# Substitutions in an antibody Fv against glutaredoxin 1

The target was glutaredoxin 1: MDATIYTKENCVFCTRAKAVLEPYNPKILKLDEDFNREQFFEVFPTAKTFPQIIINGEKIGGFTELEQWMAFNKPDDSF

The starting Fv, numbered sequentially along each chain, was: VH: EVQLLESGGGLVQPGGSLRLSCAASGFTLSSYSMAWVRQAPGKGLEWVSLLTRIGGYTYYADSVKGRFTISRDNSKNTLFLQMNRLRVEDTAVYFCVREPLNYPGAFDLWGRGTLVTVSS VL: DIQMTQSPSTLSASVGDRVTMTCRASQTVYDYLAWYQQKPGKAPKLLIYQASSLQSGIPSRFSGSGSGTEFTLTISSLQPDDVATYYCQQSDSSYTFGLGTKVEIK

The two are predicted to dock like this:
Amino acid sequence: MDATIYTKENCVFCTRAKAVLEPYNPKILKLDEDFNREQFFEVFPTAKTFPQIIINGEKIGGFTELEQWMAFNKPDDSF
Amino acid sequence: EVQLLESGGGLVQPGGSLRLSCAASGFTLSSYSMAWVRQAPGKGLEWVSLLTRIGGYTYYADSVKGRFTISRDNSKNTLFLQMNRLRVEDTAVYFCVREPLNYPGAFDLWGRGTLVTVSS
Amino acid sequence: DIQMTQSPSTLSASVGDRVTMTCRASQTVYDYLAWYQQKPGKAPKLLIYQASSLQSGIPSRFSGSGSGTEFTLTISSLQPDDVATYYCQQSDSSYTFGLGTKVEIK
């Protein structure tokens, strides 16, 4: 699995997303270190929250969508 | 009917230990992220700890880190809070709470609470 | 740590009045904001999640609005059953509750 997480400082759901994806060695990008707000909105023009997750080249959304994605695609890891 | 029922509260001296239990009925506890929230008498609400449904990761408020441990026993459908090195400031009603699947970060099911009193 | 400030601390109104209370975060919490109702001796009950979404089973006279740092809970027509303390809670950085707004009937 090829996973990327766009994160920010002091973000509960960024921390929880990293934990969920830890077994798959995700790429972690951090606001103001790896990208700025302008670059973020170029990739995610409608996103209003952090984190934002890309899996296998597809934008899957935020933390809620990640948990839903894991439940459907990785049921043994979720339950 | 879905329910959460806390037990194990009581009077304990500063420095003592206490273990709270939260029995879940009407749903499978391990299918949800679960948390503890406390309320000191006459005061507001304070989040204490969370146990995630995916991976079983644990998170704690700074005020309890290193002293409290959240855990679960899936065979008993029960959540626990082990409280060590208790302080007077830990005096509160402790609520077991459930995080909903469709919107994490809020708590849609609350137990009725169990009172912990820490007094010399 | 994010601080959550609720105002007013106490609100008195008549049955049928439109009631509004506010919750202010010390930094943006986006829409990671919930509202709870708590009656004396009872556990809190979730009213609003994601700033403006009404929880299942909650009367439609309750509504939430706002985003970022400023949030409002509105009761369109106050009922006797609405006498309670109302708490906001953010979940962007940790989980922080406001100190509550106590609603009373005149």

All structures and binding outcomes below are predictions drawn from modeled interfaces, not measurements.

## Mutant 1

Carrying heavy-chain Arg53→Tyr + light-chain Ser94→Tyr, the binder was predicted to bind far more weakly than the parent sequence. Arg53, in CDR-H2, had formed a salt bridge with target Glu67 and rested against target Phe79, while Ser94, in CDR-L3, only grazed target Val12. The mutant could not be placed reliably, so the responsible substitution remained unknown.

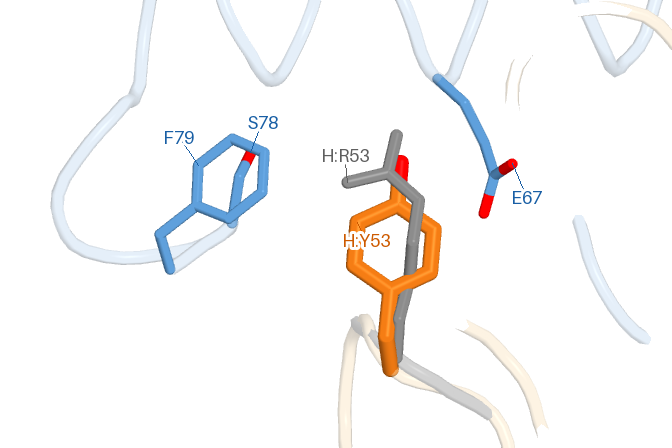
Heavy-chain Arg53→Tyr is overlaid on the parent pose near target Glu67 and Phe79, with the old side chain gray, the new one orange and target residues blue. Throughout, dashed lines are the polar contacts of just the one model drawn; the discussion ignores those that don't recur across predictions.

## Mutant 2

The predicted effect of heavy-chain Ile54→Ser + Tyr57→Gly on binding was a large reduction. Ile54 had packed against target Val20 and Glu67. Tyr57 had covered target Ala19 and hydrogen-bonded to its backbone and to target Glu22. No dependable pose emerged, perhaps because two small residues left CDR-H2 too little surface to lay against the helices.

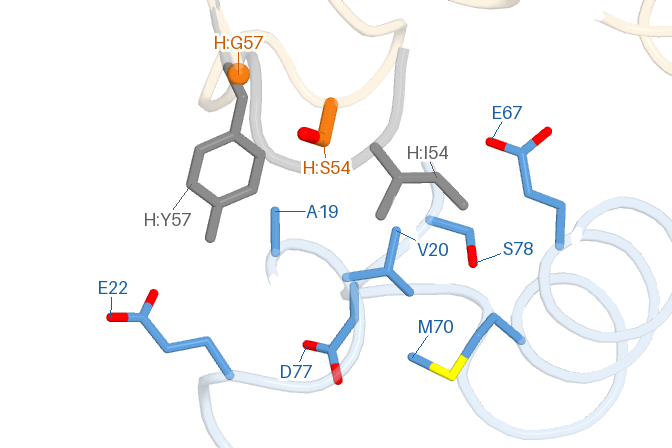
Heavy-chain Ile54→Ser + Tyr57→Gly are overlaid on the parent pose near target Ala19, Val20, Glu22 and Glu67.

## Mutant 3

With heavy-chain Ser31→Phe + Thr52→Ile + light-chain Tyr30→His, predicted affinity sank far below that of the parent sequence. Ser31 and Thr52 had only brushed target Phe79 and Arg16, respectively, whereas Tyr30, in CDR-L1, lay against target Lys8 and Thr49. The mutant's placement was too uncertain for contacts to explain the loss.

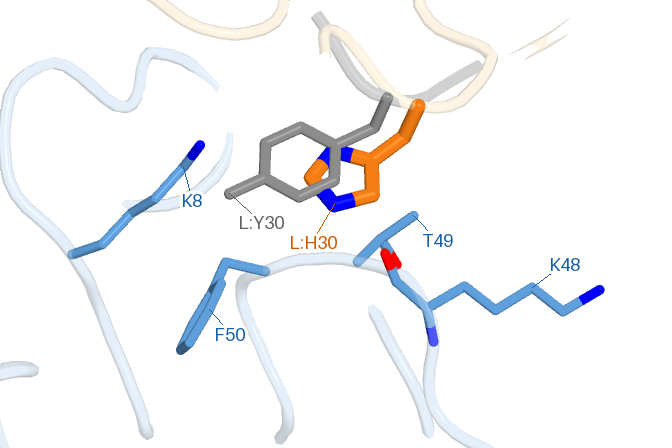
Light-chain Tyr30→His is shown near target Lys8 and Thr49.

## Mutant 4

Heavy-chain Leu50→Val + light-chain Asp31→Asn + Tyr32→Trp lowered predicted affinity sharply. Leu50 and Asp31 had been marginal contacts, but Tyr32 packed against target Phe13 and Thr49 and hydrogen-bonded to the target Phe50 backbone. Tryptophan may have fitted poorly there, although no trustworthy pose was available to check this.

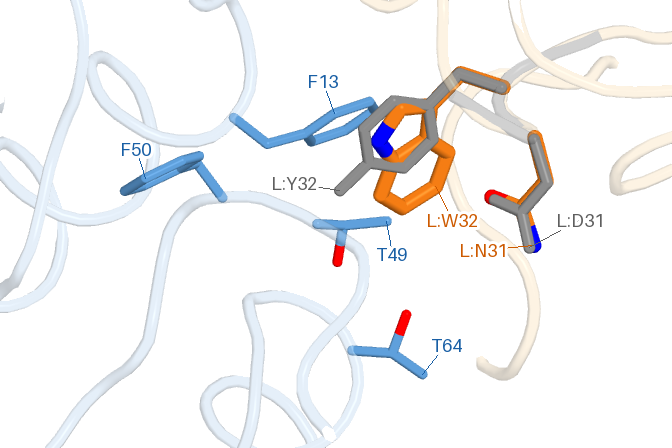
Light-chain Tyr32→Trp + Asp31→Asn are shown near target Phe13, Thr49 and Phe50.

## Mutant 5

Carrying heavy-chain Ile54→His + Leu101→Gly + light-chain Tyr95→Asn, the binder was greatly impaired in predicted binding. Leu101 had scarcely reached target Thr64, but Tyr95 had packed against target Val12 and hydrogen-bonded to target Arg16. No clear binding mode remained, possibly because shorter or more polar residues replaced the packing groups at both 54 and 95.

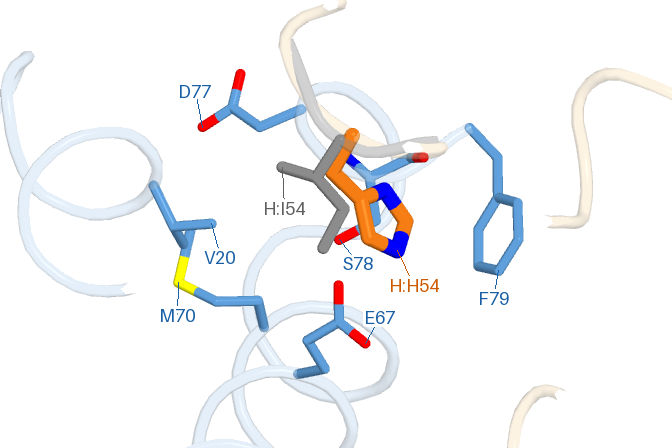
Heavy-chain Ile54→His is overlaid on the parent pose near target Val20, Glu67 and Met70.

## Mutant 6

The computed effect of heavy-chain Ser31→Phe + Arg53→Ile + Gly105→Phe on binding was a steep reduction. Isoleucine could not reproduce the Arg53 salt bridge, and bulky rings replaced small residues bordering target Phe79 and Phe13. Crowding was plausible, but the model found no convincing pose. The starting Fv still served as the parent sequence.

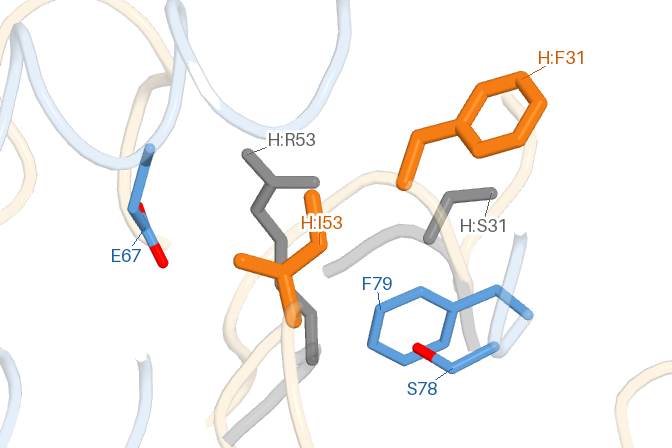
Heavy-chain Arg53→Ile + Ser31→Phe are shown near target Glu67 and Phe79.

## Mutant 7

With heavy-chain Arg53→Tyr + Tyr57→His + light-chain Tyr32→Lys, predicted affinity rose above that of the parent sequence. Tyr53 packed against target Glu67 without a salt bridge. His57 kept both interactions with target Ala19 but lost the bond to target Glu22. Lys32 preserved the contacts of Tyr32, as a long hydrocarbon stem with a hydrogen-bonding tip can.

Heavy-chain Leu50 now packed against target Arg16, and Ile54 reached target Met70 and Ala71, suggesting that CDR-H2 sat more snugly. No single substitution could be credited, but Tyr53, also present in mutant 1, was evidently tolerable here. This mutant became the parent sequence.

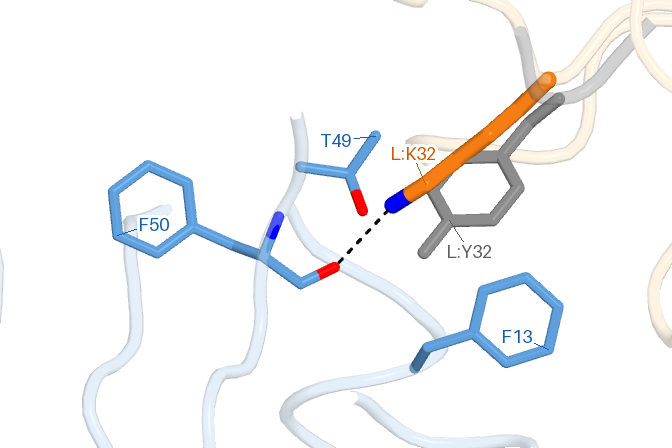
Light-chain Tyr32→Lys is shown beside target Phe13, Thr49 and Phe50.

## Mutant 8

Heavy-chain Leu101→Phe + Gly105→Asp lowered predicted affinity severely. In CDR-H3, Leu101 had skimmed target Thr64 and Gln68, and Gly105 had skimmed target Phe13. As in mutant 6, replacing this glycine accompanied an unresolved pose. The loop may have needed its small size or flexibility, though it was never changed alone.

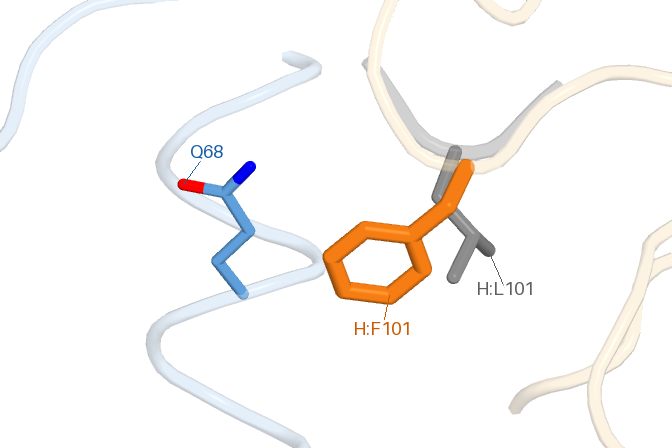
Heavy-chain Leu101→Phe is overlaid on the parent pose near target Gln68.

## Mutant 9

Carrying heavy-chain Leu50→Phe + Ile54→Tyr + Pro104→Ala, the binder was impaired in predicted binding. Phe50 still packed against target Arg16, but Tyr54 lost target Ala71. Ala104 kept target Phe13 and Phe63 while trading packing against target Thr64 for a backbone hydrogen bond. Heavy-chain Leu101 gained a backbone bond to target Gln68, and light-chain Ser91 met target Phe13. These additions apparently did not offset the poorer fit.

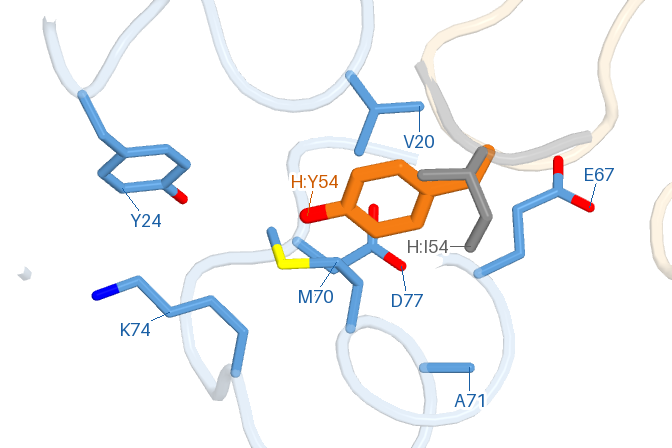
Heavy-chain Ile54→Tyr is shown near target Val20, Met70 and Ala71.

## Mutant 10

The predicted effect of light-chain Tyr30→Glu + Ser93→Thr on binding was an improvement. Glu30 retained the packing against target Thr49 and added a salt bridge to target Lys8 and a hydrogen bond to the target Phe50 backbone. Thr93 lay against target Asn10, as serine had. A carboxylate plausibly suited the neighboring lysine, although the two substitutions were not separated. Both entered the parent sequence.

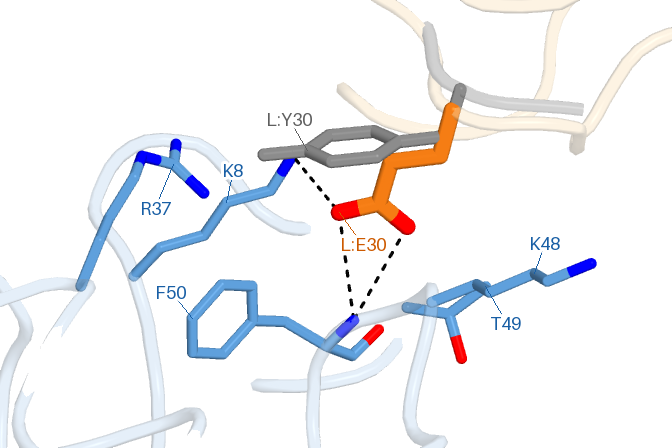
Light-chain Tyr30→Glu is shown beside target Lys8, Thr49 and Phe50.

## Mutant 11

With heavy-chain Thr52→Asp + light-chain Ser91→Ala, predicted affinity climbed above that of the parent sequence. Where threonine had hardly reached target Arg16, Asp52 formed a salt bridge, despite lying near the like charge of target Glu67. Ala91 turned a glancing contact with target Phe13 into nonpolar packing.

Heavy-chain Ser33 also hydrogen-bonded to target Arg16, Ile54 packed against target Glu67, and His57 bonded to the target Ala19 backbone. Together, these attractions seemed to outweigh the repulsion, and both substitutions were carried forward.

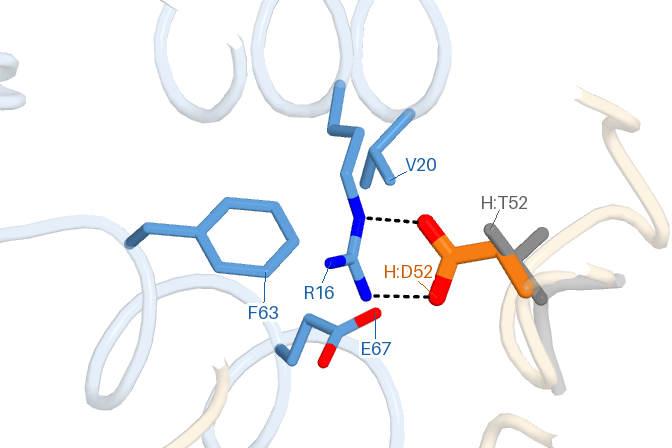
Heavy-chain Thr52→Asp is shown near target Arg16 and Glu67.

## Mutant 12

Heavy-chain Leu50→Ser + Leu101→Ile lowered predicted affinity. Ser50 no longer made steady contact with target Arg16, and the hydrogen bond from heavy-chain Ser33 to that arginine disappeared. Ile101 remained peripheral. The likelier cause was therefore a loss of support around the arginine, whose long side chain offers packing surface as well as charge.

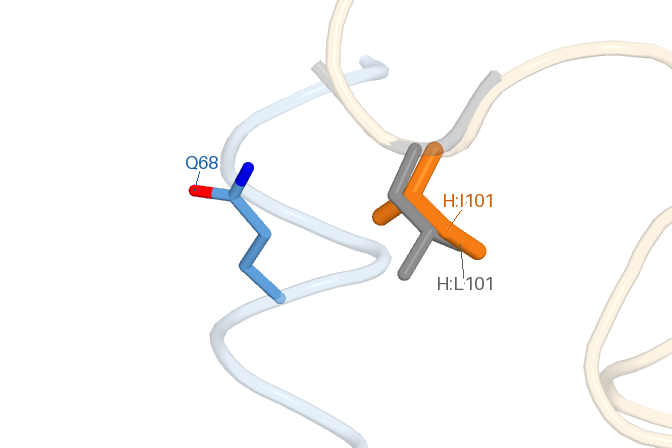
Heavy-chain Leu101→Ile is shown near target Gln68.

## Mutant 13

Carrying light-chain Glu30→Thr + Asp92→Val, the binder was far weaker in predicted binding than the parent sequence. Thr30 still touched target Thr49, and Val92 kept the backbone-to-backbone bond with target Val12. However, both salt bridges to target Lys8 vanished, as did the bonds from light-chain residues 30 and 32 to the target Phe50 backbone. Leaving the lysine without either acidic partner was probably costly.

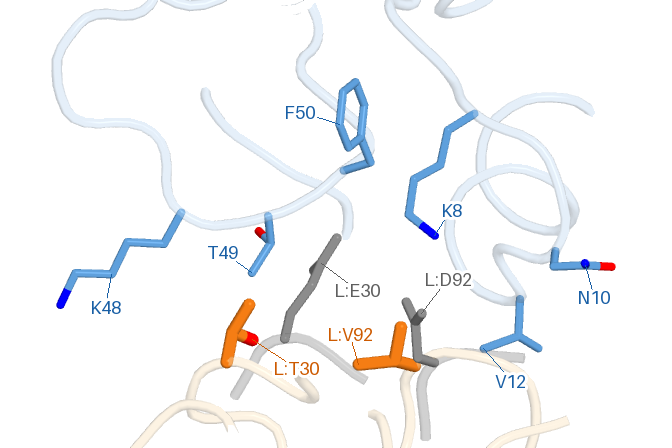
Light-chain Asp92→Val + Glu30→Thr are shown near target Lys8, Val12, Thr49 and Phe50.

## Mutant 14

The predicted effect of heavy-chain His57→Tyr + light-chain Glu30→Tyr on binding was roughly neutral. Tyr57 engaged target Ala19 just as histidine had. Tyr30 gave up the salt bridge and hydrogen bond but packed against target Lys8 and Thr49. Glu30 thus appeared dispensable with Asp92 present, unless the two reversions offset each other. The parent sequence was retained.

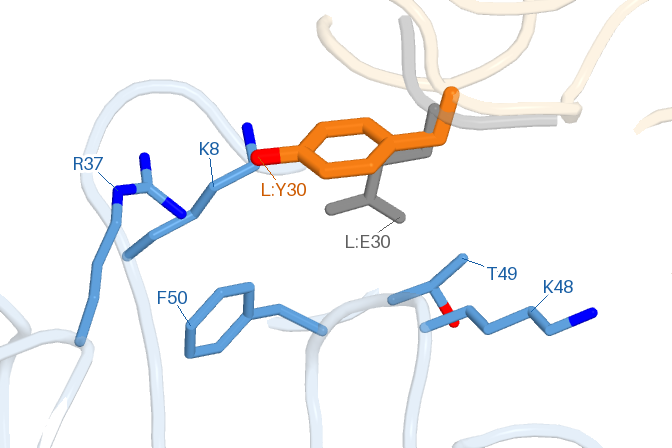
Light-chain Glu30→Tyr is shown near target Lys8, Thr49 and Phe50.

## Mutant 15

With heavy-chain Ile54→Lys + Tyr59→Gln, predicted affinity fell far below that of the parent sequence. Gln59 maintained packing against target Arg16, but Lys54 abandoned target Val20, Glu67, Met70 and Ala71 for a salt bridge with target Asp76. Heavy-chain Tyr53 lost its packing and His57 its hydrogen bond. One ion pair seemed a poor exchange for a largely hydrophobic anchor.

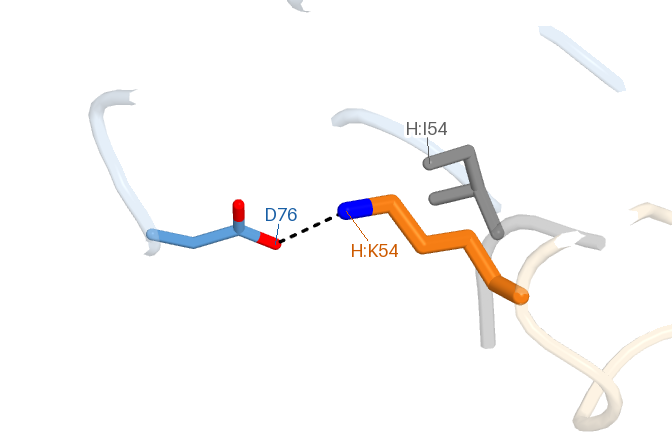
Heavy-chain Ile54→Lys is shown near target Asp76, with the parent binder overlaid on the new pose.

## Mutant 16

Heavy-chain Glu99→Met + light-chain Asp92→Glu lowered predicted affinity greatly. Met99 packed against target Val12, relieving a like-charge approach to target Glu67 but sacrificing the salt bridge to target Arg16. Glu92 still paired with target Lys8 and reached target Thr49 and Phe50, yet lost the backbone bond with target Val12.

The binder shifted, gaining some packing elsewhere while heavy-chain Leu50 and Tyr53 lost theirs. Either the missing charge or the longer acid could have displaced it.

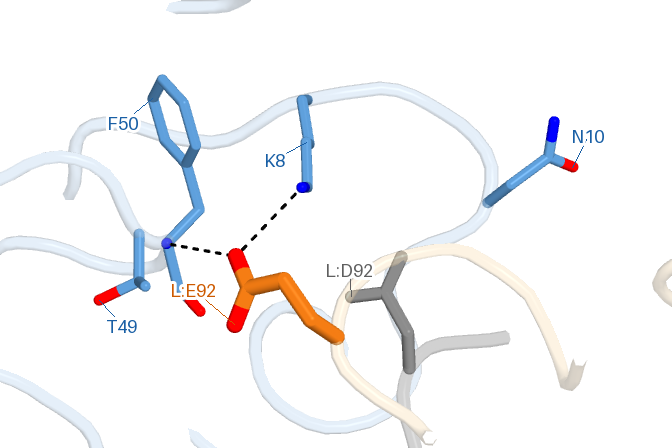
Light-chain Asp92→Glu is shown near target Lys8, Thr49 and Phe50.

## Mutant 17

Carrying heavy-chain Tyr53→Arg + light-chain Thr93→Ser, the binder was essentially unchanged in predicted binding. Arg53 packed against target Glu67 and restored the salt bridge, while heavy-chain Ile54 lost target Ala71. Ser93 kept the contact with target Asn10. Both positions apparently accepted either residue in this background, and the parent sequence stood.

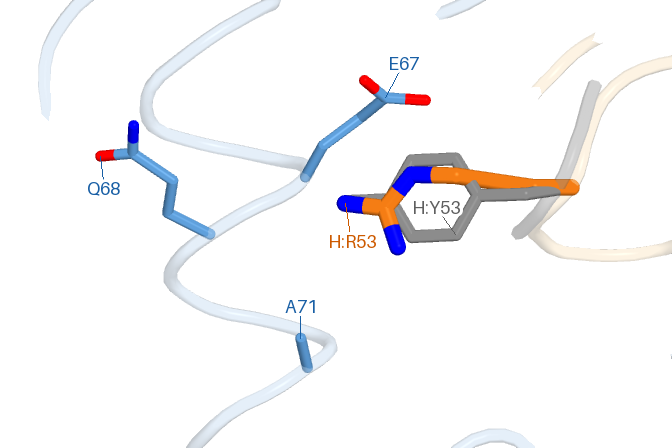
Heavy-chain Tyr53→Arg is shown near target Glu67 and Ala71.

## The resulting design

Mutant 11 was the best design overall, with a confidently modeled interface and far stronger predicted binding than the starting Fv. It carried heavy-chain Thr52→Asp + Arg53→Tyr + Tyr57→His and light-chain Tyr30→Glu + Tyr32→Lys + Ser91→Ala + Ser93→Thr.

Its sequence was: VH: EVQLLESGGGLVQPGGSLRLSCAASGFTLSSYSMAWVRQAPGKGLEWVSLLDYIGGHTYYADSVKGRFTISRDNSKNTLFLQMNRLRVEDTAVYFCVREPLNYPGAFDLWGRGTLVTVSS VL: DIQMTQSPSTLSASVGDRVTMTCRASQTVEDKLAWYQQKPGKAPKLLIYQASSLQSGIPSRFSGSGSGTEFTLTISSLQPDDVATYYCQQADTSYTFGLGTKVEIK

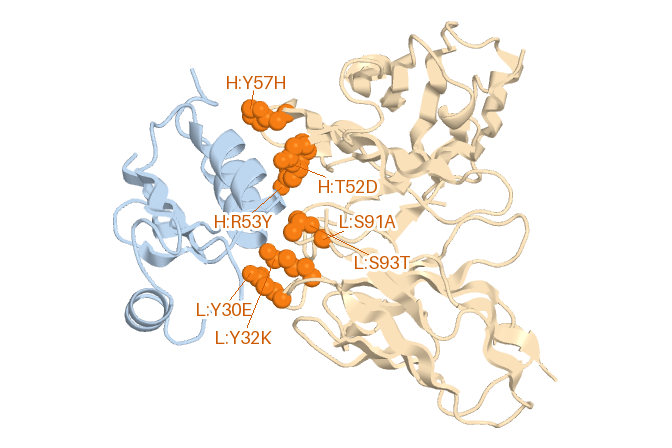
The final complex is shown with the target pale blue, the binder pale orange and side chains differing from the start as orange spheres.

## What the target favored

Because substitutions always came in groups, these preferences are inferences. The predictions favored acidic partners for two basic target residues. Arg16 paired with heavy-chain Asp52 and Glu99, supported by packing from heavy-chain Leu50 and Tyr59 and hydrogen bonds from heavy-chain Ser33 and light-chain Tyr95. Lys8 paired with light-chain Asp92, with either glutamate or tyrosine at light-chain 30.

Nonpolar surfaces favored closely fitting side chains: heavy-chain Ile54 against target Val20, Met70 and Ala71, and heavy-chain Pro104 and light-chain Ala91 against target Phe13. Lysine or tyrosine at light-chain 32 combined packing with a bond to the target Phe50 backbone. Heavy-chain 53 accepted tyrosine or arginine, heavy-chain 57 histidine or tyrosine, and light-chain 93 serine or threonine.

The predictions disfavored mutants that replaced heavy-chain Ile54 or Gly105, shortened heavy-chain Leu50, or stripped acidic partners from target Arg16 or both from target Lys8. New contacts elsewhere did not rescue a design once its established packing and charge pairs had been disturbed.